# An antibody Fv against an HPt domain-containing protein

The starting design is an antibody Fv whose heavy chain (HC) and light chain (LC) sit against the helices and N-terminal stretch of an HPt domain-containing protein from Moraxella atlantae. All structures and binding changes here come from computation, not laboratory measurement.

Target: MLTNRLSGIDTPNQNIQITTPSAIDANMLAELQDLLGEDFSPMMHNFLADLQQGIDDLRSAKATNNNTVGHDIAHRLKGASLNLGANTLAKQCHAMQMLCQSGYIGESDGTLDTLIAQAKQVRAQLLAVLAS

Starting design: VH: QVQLVQSGAEVKKPGASVKVSCKASGYTSTDYFMHWVRQAPGQGLEWIGYILLDVSLIYYNQKFKNRVTMTRDTSTSTAYMELSRLRSEDTAVYYCARSSQTWRPETLEIDIWGQGTTLTVSS VL: DIQMTQSPSSLSASVGDRVTITCKASQSVYENGVNRLNWYQQKPGKAPKLLIYAASTLQSGVPSRFSGSGSGTDFTLTISPVQAEDFATYYCQQSSFSSSTFGAGTKLELK

A model of the two together, with the target as the first chain:
């Protein structure tokens, strides 16, 4: 069984770029790069900023026990994640959305932590693509 | 208070290695790039590379030809830079330095610098 | 790969003067609506200090007598009026995800 290699050891010179595990569908990301051309970089920067803001807003909604706001944020992040091909992140956003829909944002520690961890994996992959 | 505190001065012989530490405090270090920059006596600034502390995203300046290794310990918010096969030309002050937040990486400006670690390489 | 050519290598000025330092990149540093060009001040024995980022944005706490201008490949740091504490070495820097390059520095000395 072959799994994703994290270290990417082929370093013929001094520029070493270690690729993180795939958090974004590779085909969809390639299609976005081709479609967007020069607009790809601005769109990825906007996505990263929106993701950070969404996480901060989820933390605030959780701290104030605001299920309605939490649901709406998670829904928006799910949609943005699907559009990027970040399918695992979209699943975590969906789980958070459902917890908020059921009124359980105050008990969402585990779900929110998992969402944040996956968002950081998406961030790492986008940063690596922007660096290439 | 945002700080980068580096390990103390080092004296090494040619052919040895050195490992410099940089402890970050006062901010979420896993959300920022950490750069290493050196300055030889009387010379300008030279970029060595950067590392993103919460993942293995690392980029090195090609000039160091596989002599540099950057590592991290996220539990202590500490970055490390190891330089091997030292030469007299590696005598310099080595800085760790923080650049812009990884969620908003548009400008990559270095806003916080460590105090520097002096390395002397002499036979 | 981007080379940063900074000029002059040194200059002398008096307190009250207007000083201009230039920085030229070997290729455009404009990306995603931003000029990735920063300016730093360094005094002997101390770490560099950020003055200006994104070519023209003044860092918090930096006096307004410092200003930056330019776009693409040609950039200028202006100090007007020069104060006693401004005698130092100044560096420009281009920054990208794949590289960062500093200019060789400009030493500003008291005339």
């Amino acid at each position: 069984m072959l799994t994703n290699r994290l270290s990417g050891i082929d370093t013929p010179n001094q520029n070493i770029q270690i690729t993180t595990p795939s958090a974004i569908d590779a085909n969809m990301l390639a299609e976005l790069q081709d479609l967007l051309g020069e607009d790809f970089s601005p769109m990825m920067h906007n996505f990263l900023a929106d993701l950070q803001q969404g996480i901060d807003d989820l933390r605030s909604a959780k701290a104030t026990n605001n299920n309605t706001v939490g649901h709406d944020i998670a829904h928006r992040l799910k949609g943005a994640s699907l559009n990027l091909g970040a399918n695992t992140l979209a699943k975590q956003c969906h789980a958070m959305q459902m917890l908020c829909q059921s009124g359980y944002i105050g008990e969402s520690d585990g779900t929110l932590d998992t969402l944040i961890a996956q968002a950081k994996q998406v961030r790492a992959q986008l940063l690596a693509v922007l660096a290439s | 208070q945002v700080q980068l505190v580096q390990s103390g001065a080092e004296v090494k012989k040619p052919g040895a290695s050195v490992k410099v530490s940089c402890k970050a405090s006062g901010y979420t270090s896993t959300d920022y790039f950490m750069h290493w920059v050196r300055q030889a006596p009387g010379q300008g600034l030279e970029w060595i590379g950067y590392i993103l502390l919460d993942v293995s995203l690392i980029y090195y300046n090609q000039k160091f030809k596989n002599r540099v290794t950057m590592t991290r310990d996220t539990s202590t918010s500490t970055a490390y830079m190891e330089l091997s096969r030292l030469r007299s030309e590696d005598t310099a002050v080595y800085y760790c330095a923080r650049s812009s937040q990884t969620w908003r990486p548009e400008t990559l400006e270095i806003d916080i610098w460590g105090q520097g670690t002096t390395l002397t390489v002499s036979s | 790969d981007i080379q940063m050519t900074q000029s002059p290598s040194s200059l002398s000025a008096s307190v009250g003067d207007r000083v201009t330092i230039t920085c030229k990149a070997s290729q455009s540093v404009y990306e995603n609506g931003v000029n990735r060009l920063n300016w730093y001040q360094q005094k002997p024995g101390k770490a560099p200090k950020l003055l200006i980022y994104a070519a023209s944005t003044l860092q918090s706490g930096v006096p307004s007598r410092f200003s930056g201008s330019g776009s693409g490949t040609d950039f200028t740091l202006t100090i007007s009026p020069v104060q006693a504490e401004d005698f130092a070495t100044y560096y420009c820097q281009q920054s990208s995800f794949s590289s960062s390059t500093f200019g060789a520095g400009t030493k500003l000395e008291l005339k």

Numbering is sequential along each chain, and residues without an HC or LC label belong to the target. HC CDR3 lies across the helices, near Gln52 and Arg123. HC CDR2 reaches from Arg123 toward Ile18, while the LC meets Pro42, His45 and the patch around Leu130.

## LC CDR1 and HC CDR3 on the helices

LC Asn32 rests against Pro42 and His45, hydrogen bonding to the latter. Does LC Asn32Val make a better or a worse binder?

Prediction: A far worse binder, with no reliable pose. Branched, nonpolar valine may suit this partly polar site poorly.

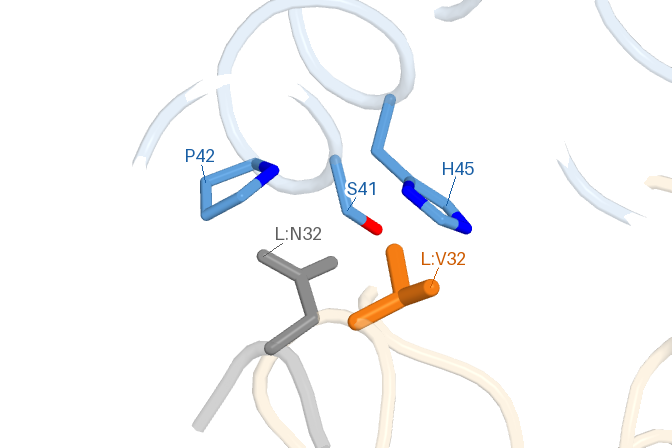
LC Asn32Val is overlaid on the earlier pose, with the old side chain gray, the new one orange, and target Ser41, Pro42 and His45 blue. Here and below, any dashes link polar atoms that lie close in one sampled model; some don't hold up in repeat predictions, and the text doesn't count them.

Suppose LC Asn32Met replaces the same contact with Pro42 and His45. Does the design become a poorer binder?

Prediction: Yes, a much poorer one. Its placement is uncertain, but flexibility apparently cannot substitute for a compact amide.

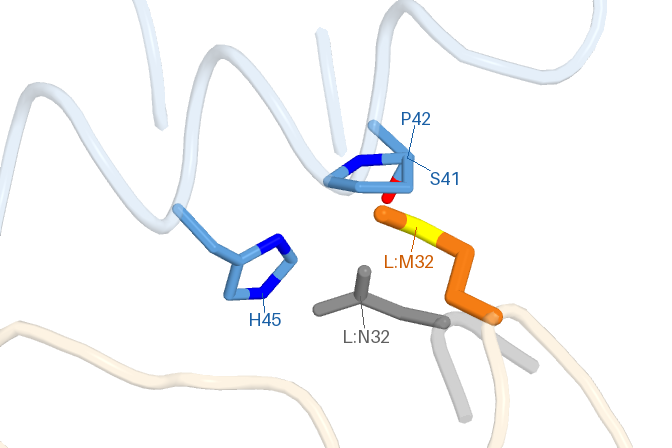
LC Asn32Met is overlaid on the earlier pose beside Ser41, Pro42 and His45.

HC Trp103 nestles among Leu51, Gln52, Ile55, Ala119, Lys120 and Arg123. Does HC Trp103Phe do anything to binding?

Prediction: Yes, it weakens it greatly. No dependable pose emerges; perhaps the rigid phenyl ring cannot adapt to this pocket.

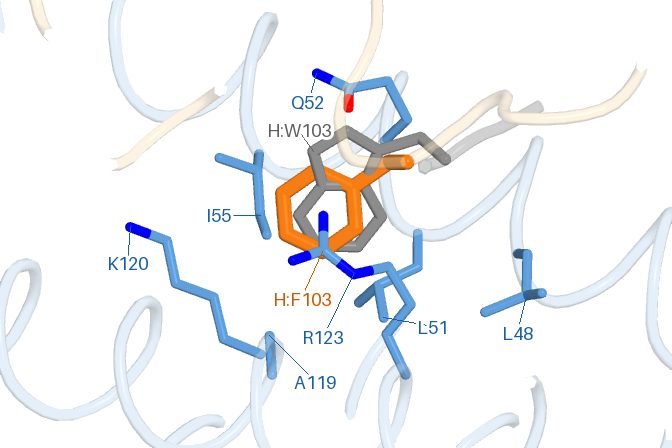
HC Trp103Phe is shown among Leu51, Gln52, Ile55 and Arg123.

HC Ile58 only grazes Ile16 and Gln17, while HC Trp103 occupies its pocket. With HC Ile58Gln/Trp103Asn, does binding get stronger?

Prediction: No, it weakens sharply, leaving the pose unresolved. A short polar group probably suits the largely nonpolar pocket badly, though neither mutation is tested alone.

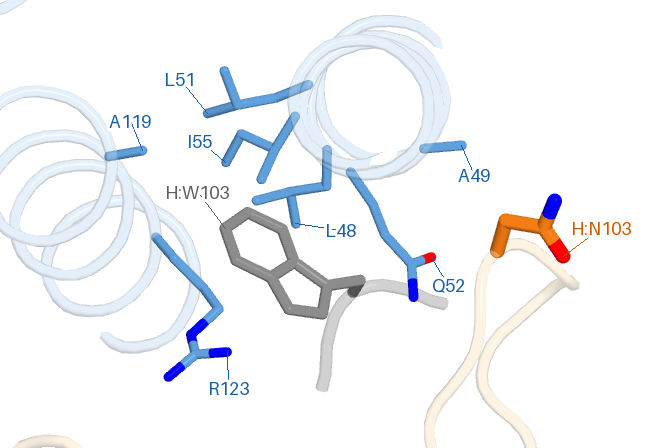
HC Trp103Asn is overlaid on the earlier pose near Leu48, Leu51, Ile55 and Arg123.

## The HC loops, from helices to strand

HC Asp54 forms a salt bridge with Arg123, and HC Tyr59 leans on Asn15. Does HC Asp54Met/Tyr59Thr compromise binding?

Prediction: Yes, severely, and the complex has no trustworthy arrangement. Losing the charge, the ring or both could be responsible.

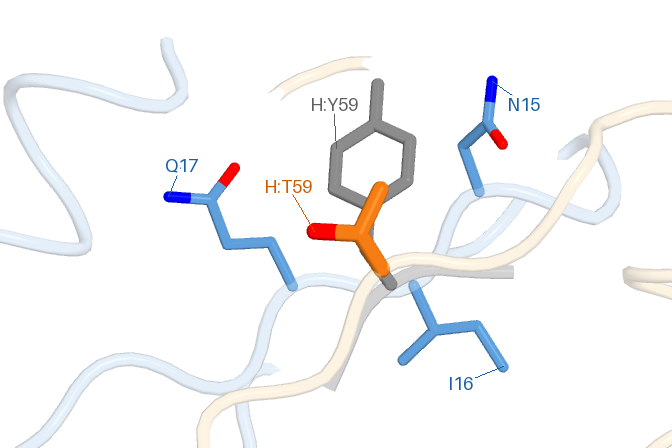
HC Tyr59Thr is overlaid on the earlier pose beside Asn15, Ile16 and Gln17.

HC Arg104 touches Ala49 and hydrogen bonds to Gln52. True or false: the HC Arg104Ser variant and the running best bind about equally?

Prediction: False; the variant binds far worse. Its pose is uncertain, but serine is plausibly too short to keep those contacts.

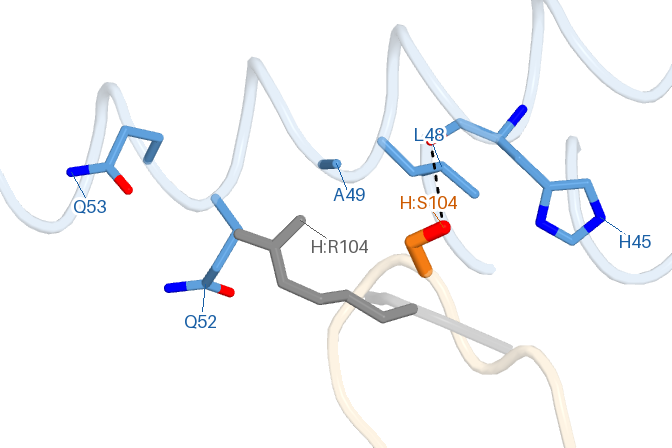
HC Arg104Ser is shown with Ala49, Gln52 and Gln53.

HC Leu57 lies against Leu127 and Ala128. Does HC Leu57Trp give a better or a worse binder?

Prediction: A much worse one, without a convincing pose. The double ring may be too bulky here.

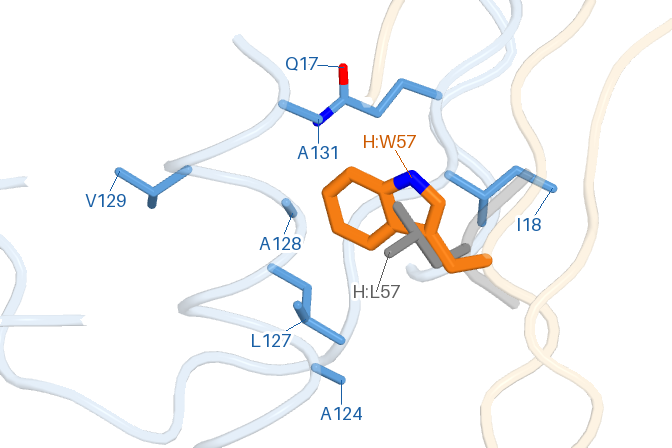
HC Leu57Trp is overlaid on the earlier pose near Ile18, Leu127 and Ala128.

HC Ser56 contacts Ile18. Suppose HC Ser56Pro is present: is the binder poorer?

Prediction: No, it is far better, and this variant becomes the running best. Proline meets Gln17 and Thr19, and HC Leu57 trades Ala128 for Ile16. HC Asp54 gains a salt bridge to Lys120, while HC Asp31 loses its bridge to Arg123. Proline's restricted backbone may hold the loop in a shape that suits the target's strand.

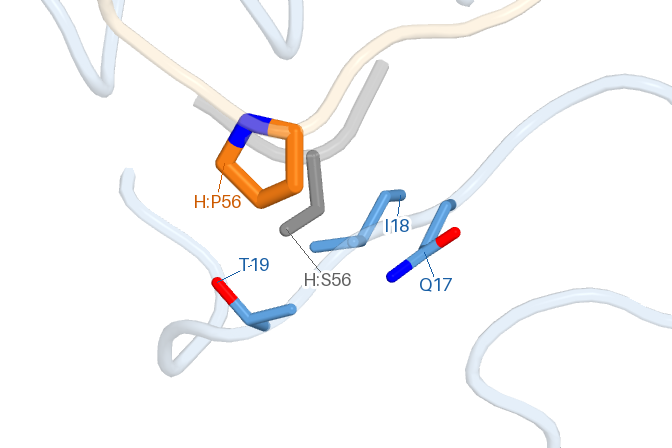
HC Ser56Pro is shown beside Gln17, Ile18 and Thr19.

HC Pro105 sits against His45, Leu48 and Leu127. Does HC Pro105Asn affect binding at all?

Prediction: Yes, it weakens it greatly, and no clear pose results. The nonpolar ring probably both fits the leucines and steadies the loop.

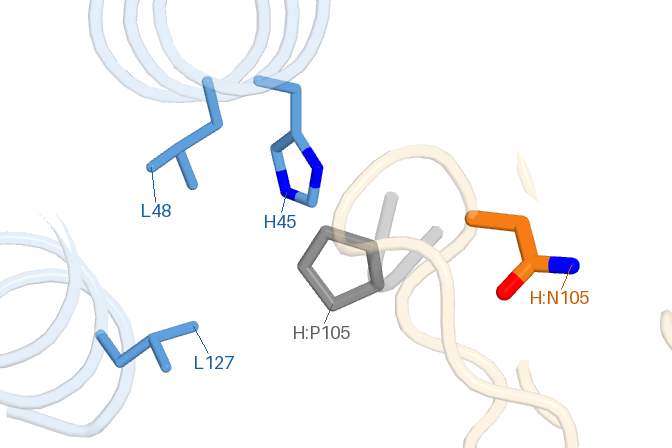
HC Pro105Asn is overlaid on the earlier pose near His45, Leu48 and Leu127.

## Contacts on either side of HC CDR3

In the running best, LC Asn32 touches Pro42 and His45 without a hydrogen bond. Does binding get stronger with LC Asn32Leu?

Prediction: No, it becomes much weaker. Leucine keeps both contacts and adds Ser41, while HC Leu57 loses Ile16. These shifts hardly explain so large a drop, but valine, methionine and leucine together suggest that nonpolar side chains fit poorly here.

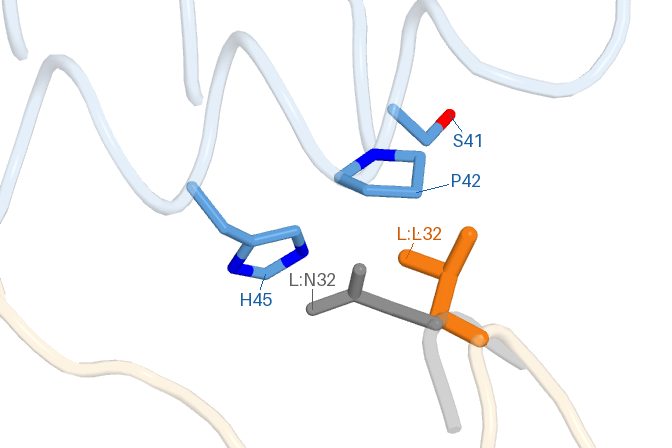
LC Asn32Leu is shown with Ser41, Pro42 and His45.

HC Asp31 now just brushes Arg123, and HC Ile58 skims Asn15, Ile16 and Gln17. Does HC Asp31Lys/Ile58Val compromise binding?

Prediction: Yes, heavily, with no reliable placement. Lysine might be repelled by Lys120 and Arg123, but its effect cannot be separated from the valine's.

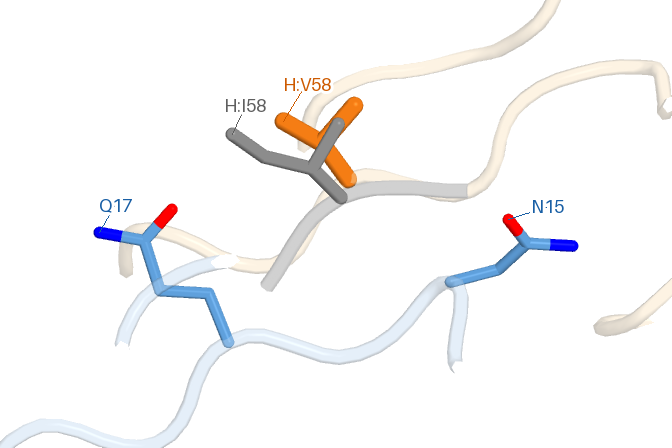
HC Ile58Val is overlaid on the earlier pose beside Asn15 and Gln17.

LC Phe97 contacts His45, Leu127, Leu130 and Ala131. True or false: the LC Phe97Leu variant binds about as well as the running best?

Prediction: False; it binds better, and the mutation is carried forward. Leucine gives up only His45. HC Pro56, HC Ile58 and HC Tyr60 gain backbone-to-backbone hydrogen bonds with Thr19, Gln17 and Asn15, respectively, although HC Leu57 loses Ile16. The smaller side chain may let the Fv settle into pairing with the target's strand.

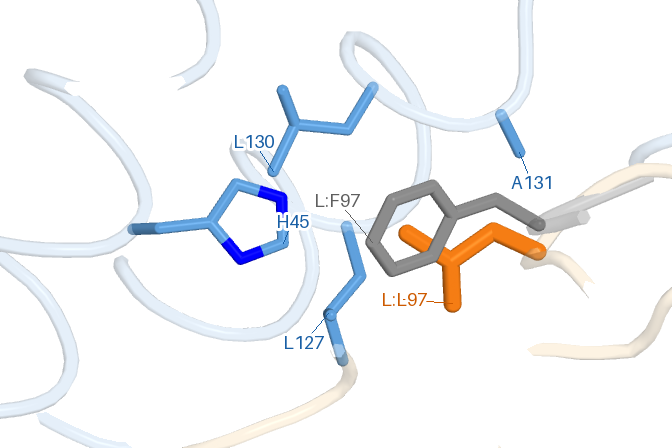
LC Phe97Leu is shown among His45, Leu127, Leu130 and Ala131.

## HC CDR2 and the helical pocket

HC Tyr59 rests on Asn15, Ile16 and Ala131. Does HC Tyr59Phe make the binder better or worse?

Prediction: Neither; it stays comparable, and tyrosine is retained. Phenylalanine keeps all those contacts, suggesting that the hydroxyl adds little.

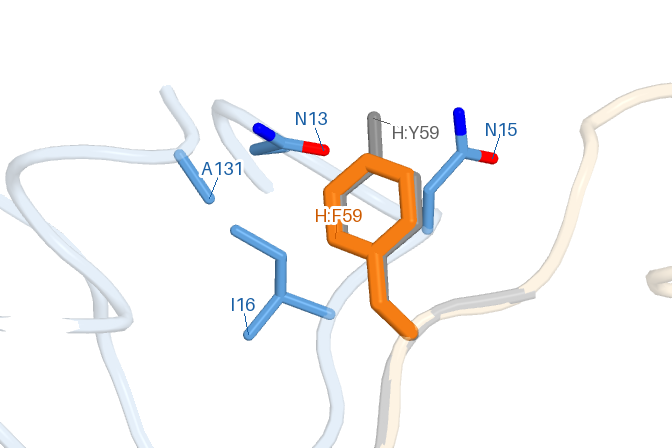
HC Tyr59Phe is shown with Asn13, Asn15, Ile16 and Ala131.

HC Leu57 touches Ile18, Leu127 and Ala128, while the pocket around HC Trp103 now includes Leu48. Suppose the design carries HC Leu57Tyr/Trp103Met: does it bind more poorly?

Prediction: No, it binds better, and both mutations join the running best. Tyrosine adds Ile16. Methionine keeps Leu48, Leu51, Gln52 and Arg123 but releases Ile55, Ala119 and Lys120. Elsewhere, HC Thr30 gains a backbone hydrogen bond to Arg123 and HC Glu106 meets His45, while HC Val55 leaves Ala124 and HC Arg104 loses its hydrogen bond to Gln52. Tyrosine may bridge strand and helix while pliable methionine adapts to the pocket, but neither can be credited alone.

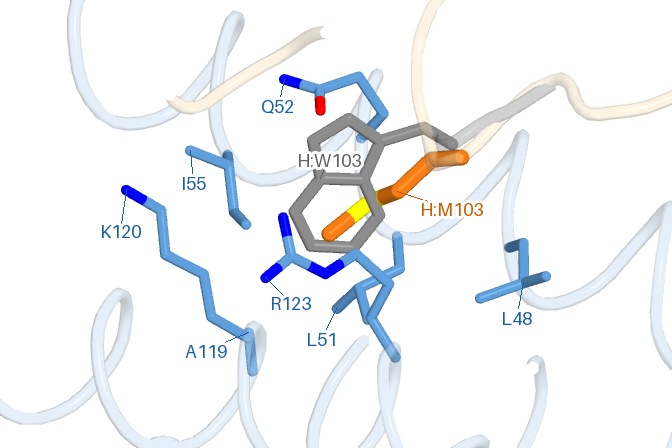
HC Trp103Met is shown among Leu48, Leu51, Gln52 and Arg123.

HC Pro56 touches Thr19 and Thr20 and shares a backbone hydrogen bond with Thr19. Does the reversal HC Pro56Ser do anything to binding?

Prediction: Yes, it weakens it, so proline stays. Serine keeps the interactions with Thr19 but loses Thr20, consistent with proline supplying both packing and stiffness.

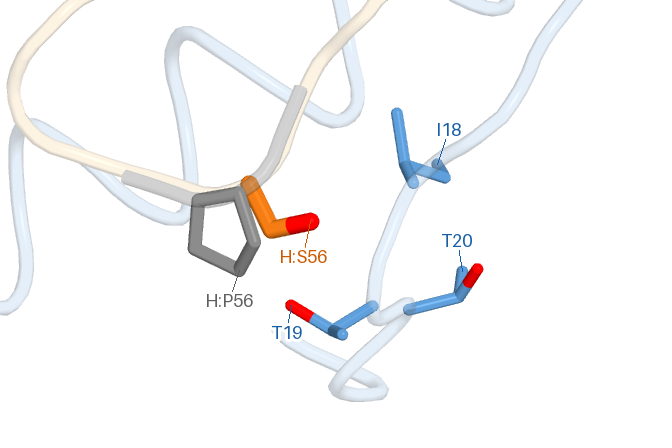
HC Pro56Ser is shown beside Ile18, Thr19 and Thr20.

## LC CDR3 beside Ala131

LC Ser98 lies against Ala131. If the binder carries LC Ser98Lys, does binding get stronger?

Prediction: No, it stays about the same, and serine is kept. Lysine makes the same contact, so there appears to be room for a longer side chain.

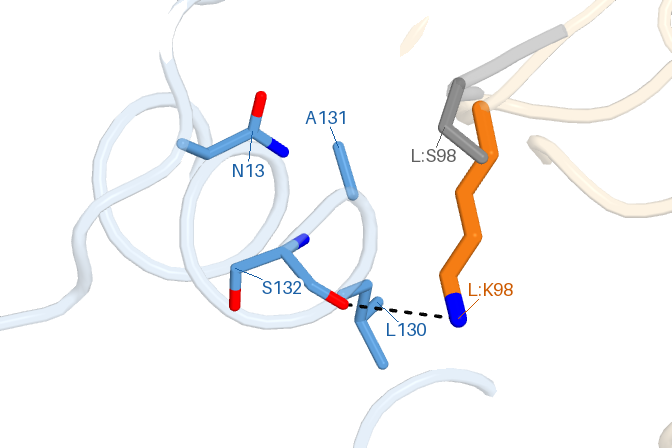
LC Ser98Lys is shown near Asn13, Leu130, Ala131 and Ser132.

LC Ser98Glu replaces that same neighbor of Ala131. Does it compromise binding?

Prediction: Yes, binding is compromised. Glutamate still touches Ala131, HC Asp31 gains a salt bridge to Lys120, and LC Asn32 gains contact with His45, so the contacts do not explain the decline. Negative charge may be unfavorable near the helix's C-terminal end.

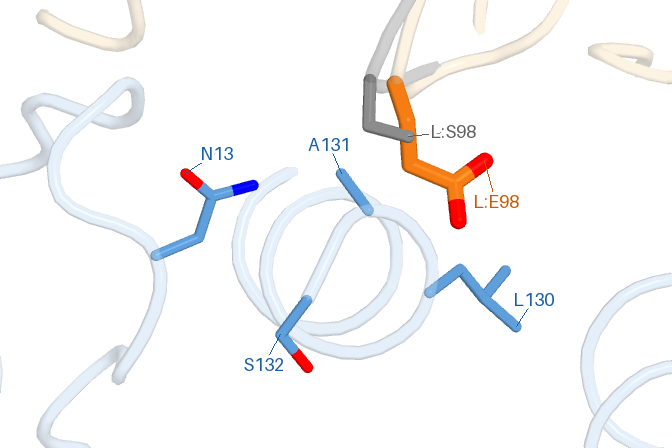
LC Ser98Glu is shown near Asn13, Leu130, Ala131 and Ser132.

## The whole interface

The best design overall combines HC Ser56Pro/Leu57Tyr/Trp103Met with LC Phe97Leu. It has a confidently modelled interface and is predicted to bind far better than the start.

Final design: VH: QVQLVQSGAEVKKPGASVKVSCKASGYTSTDYFMHWVRQAPGQGLEWIGYILLDVPYIYYNQKFKNRVTMTRDTSTSTAYMELSRLRSEDTAVYYCARSSQTMRPETLEIDIWGQGTTLTVSS VL: DIQMTQSPSSLSASVGDRVTITCKASQSVYENGVNRLNWYQQKPGKAPKLLIYAASTLQSGVPSRFSGSGSGTDFTLTISPVQAEDFATYYCQQSSLSSSTFGAGTKLELK

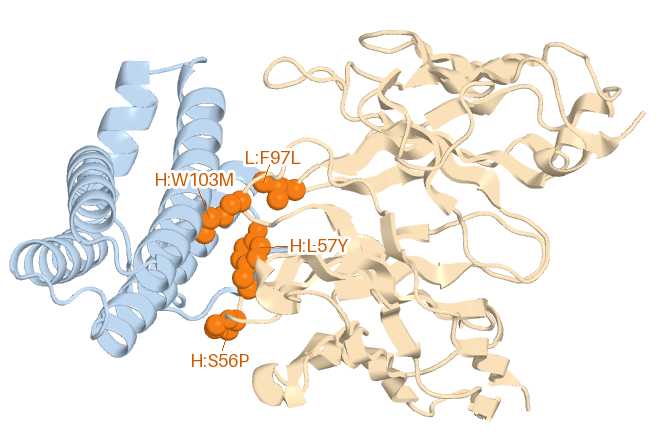
The final complex shows the target in pale blue and the binder in pale orange, with side chains that differ from the start as orange spheres.

Along the target's strand, the predictions favor backbone pairing, with proline at HC 56 and either tyrosine or phenylalanine at HC 59. On the helices, they favor nonpolar side chains of moderate size: proline at HC 105, leucine at LC 97, and methionine at HC 103 when accompanied by tyrosine at HC 57. Around this core, they support keeping LC Asn32 by His45, HC Arg104 by Gln52 and, less certainly, acidic HC Asp54 facing Lys120 and Arg123.

They argue against nonpolar replacements at LC 32, glutamate at LC 98, tryptophan at HC 57, phenylalanine at HC 103, and short polar residues at HC 104 or HC 105. Asparagine at HC 103, threonine at HC 59 and lysine at HC 31 are also suspect, although each appears only alongside another mutation.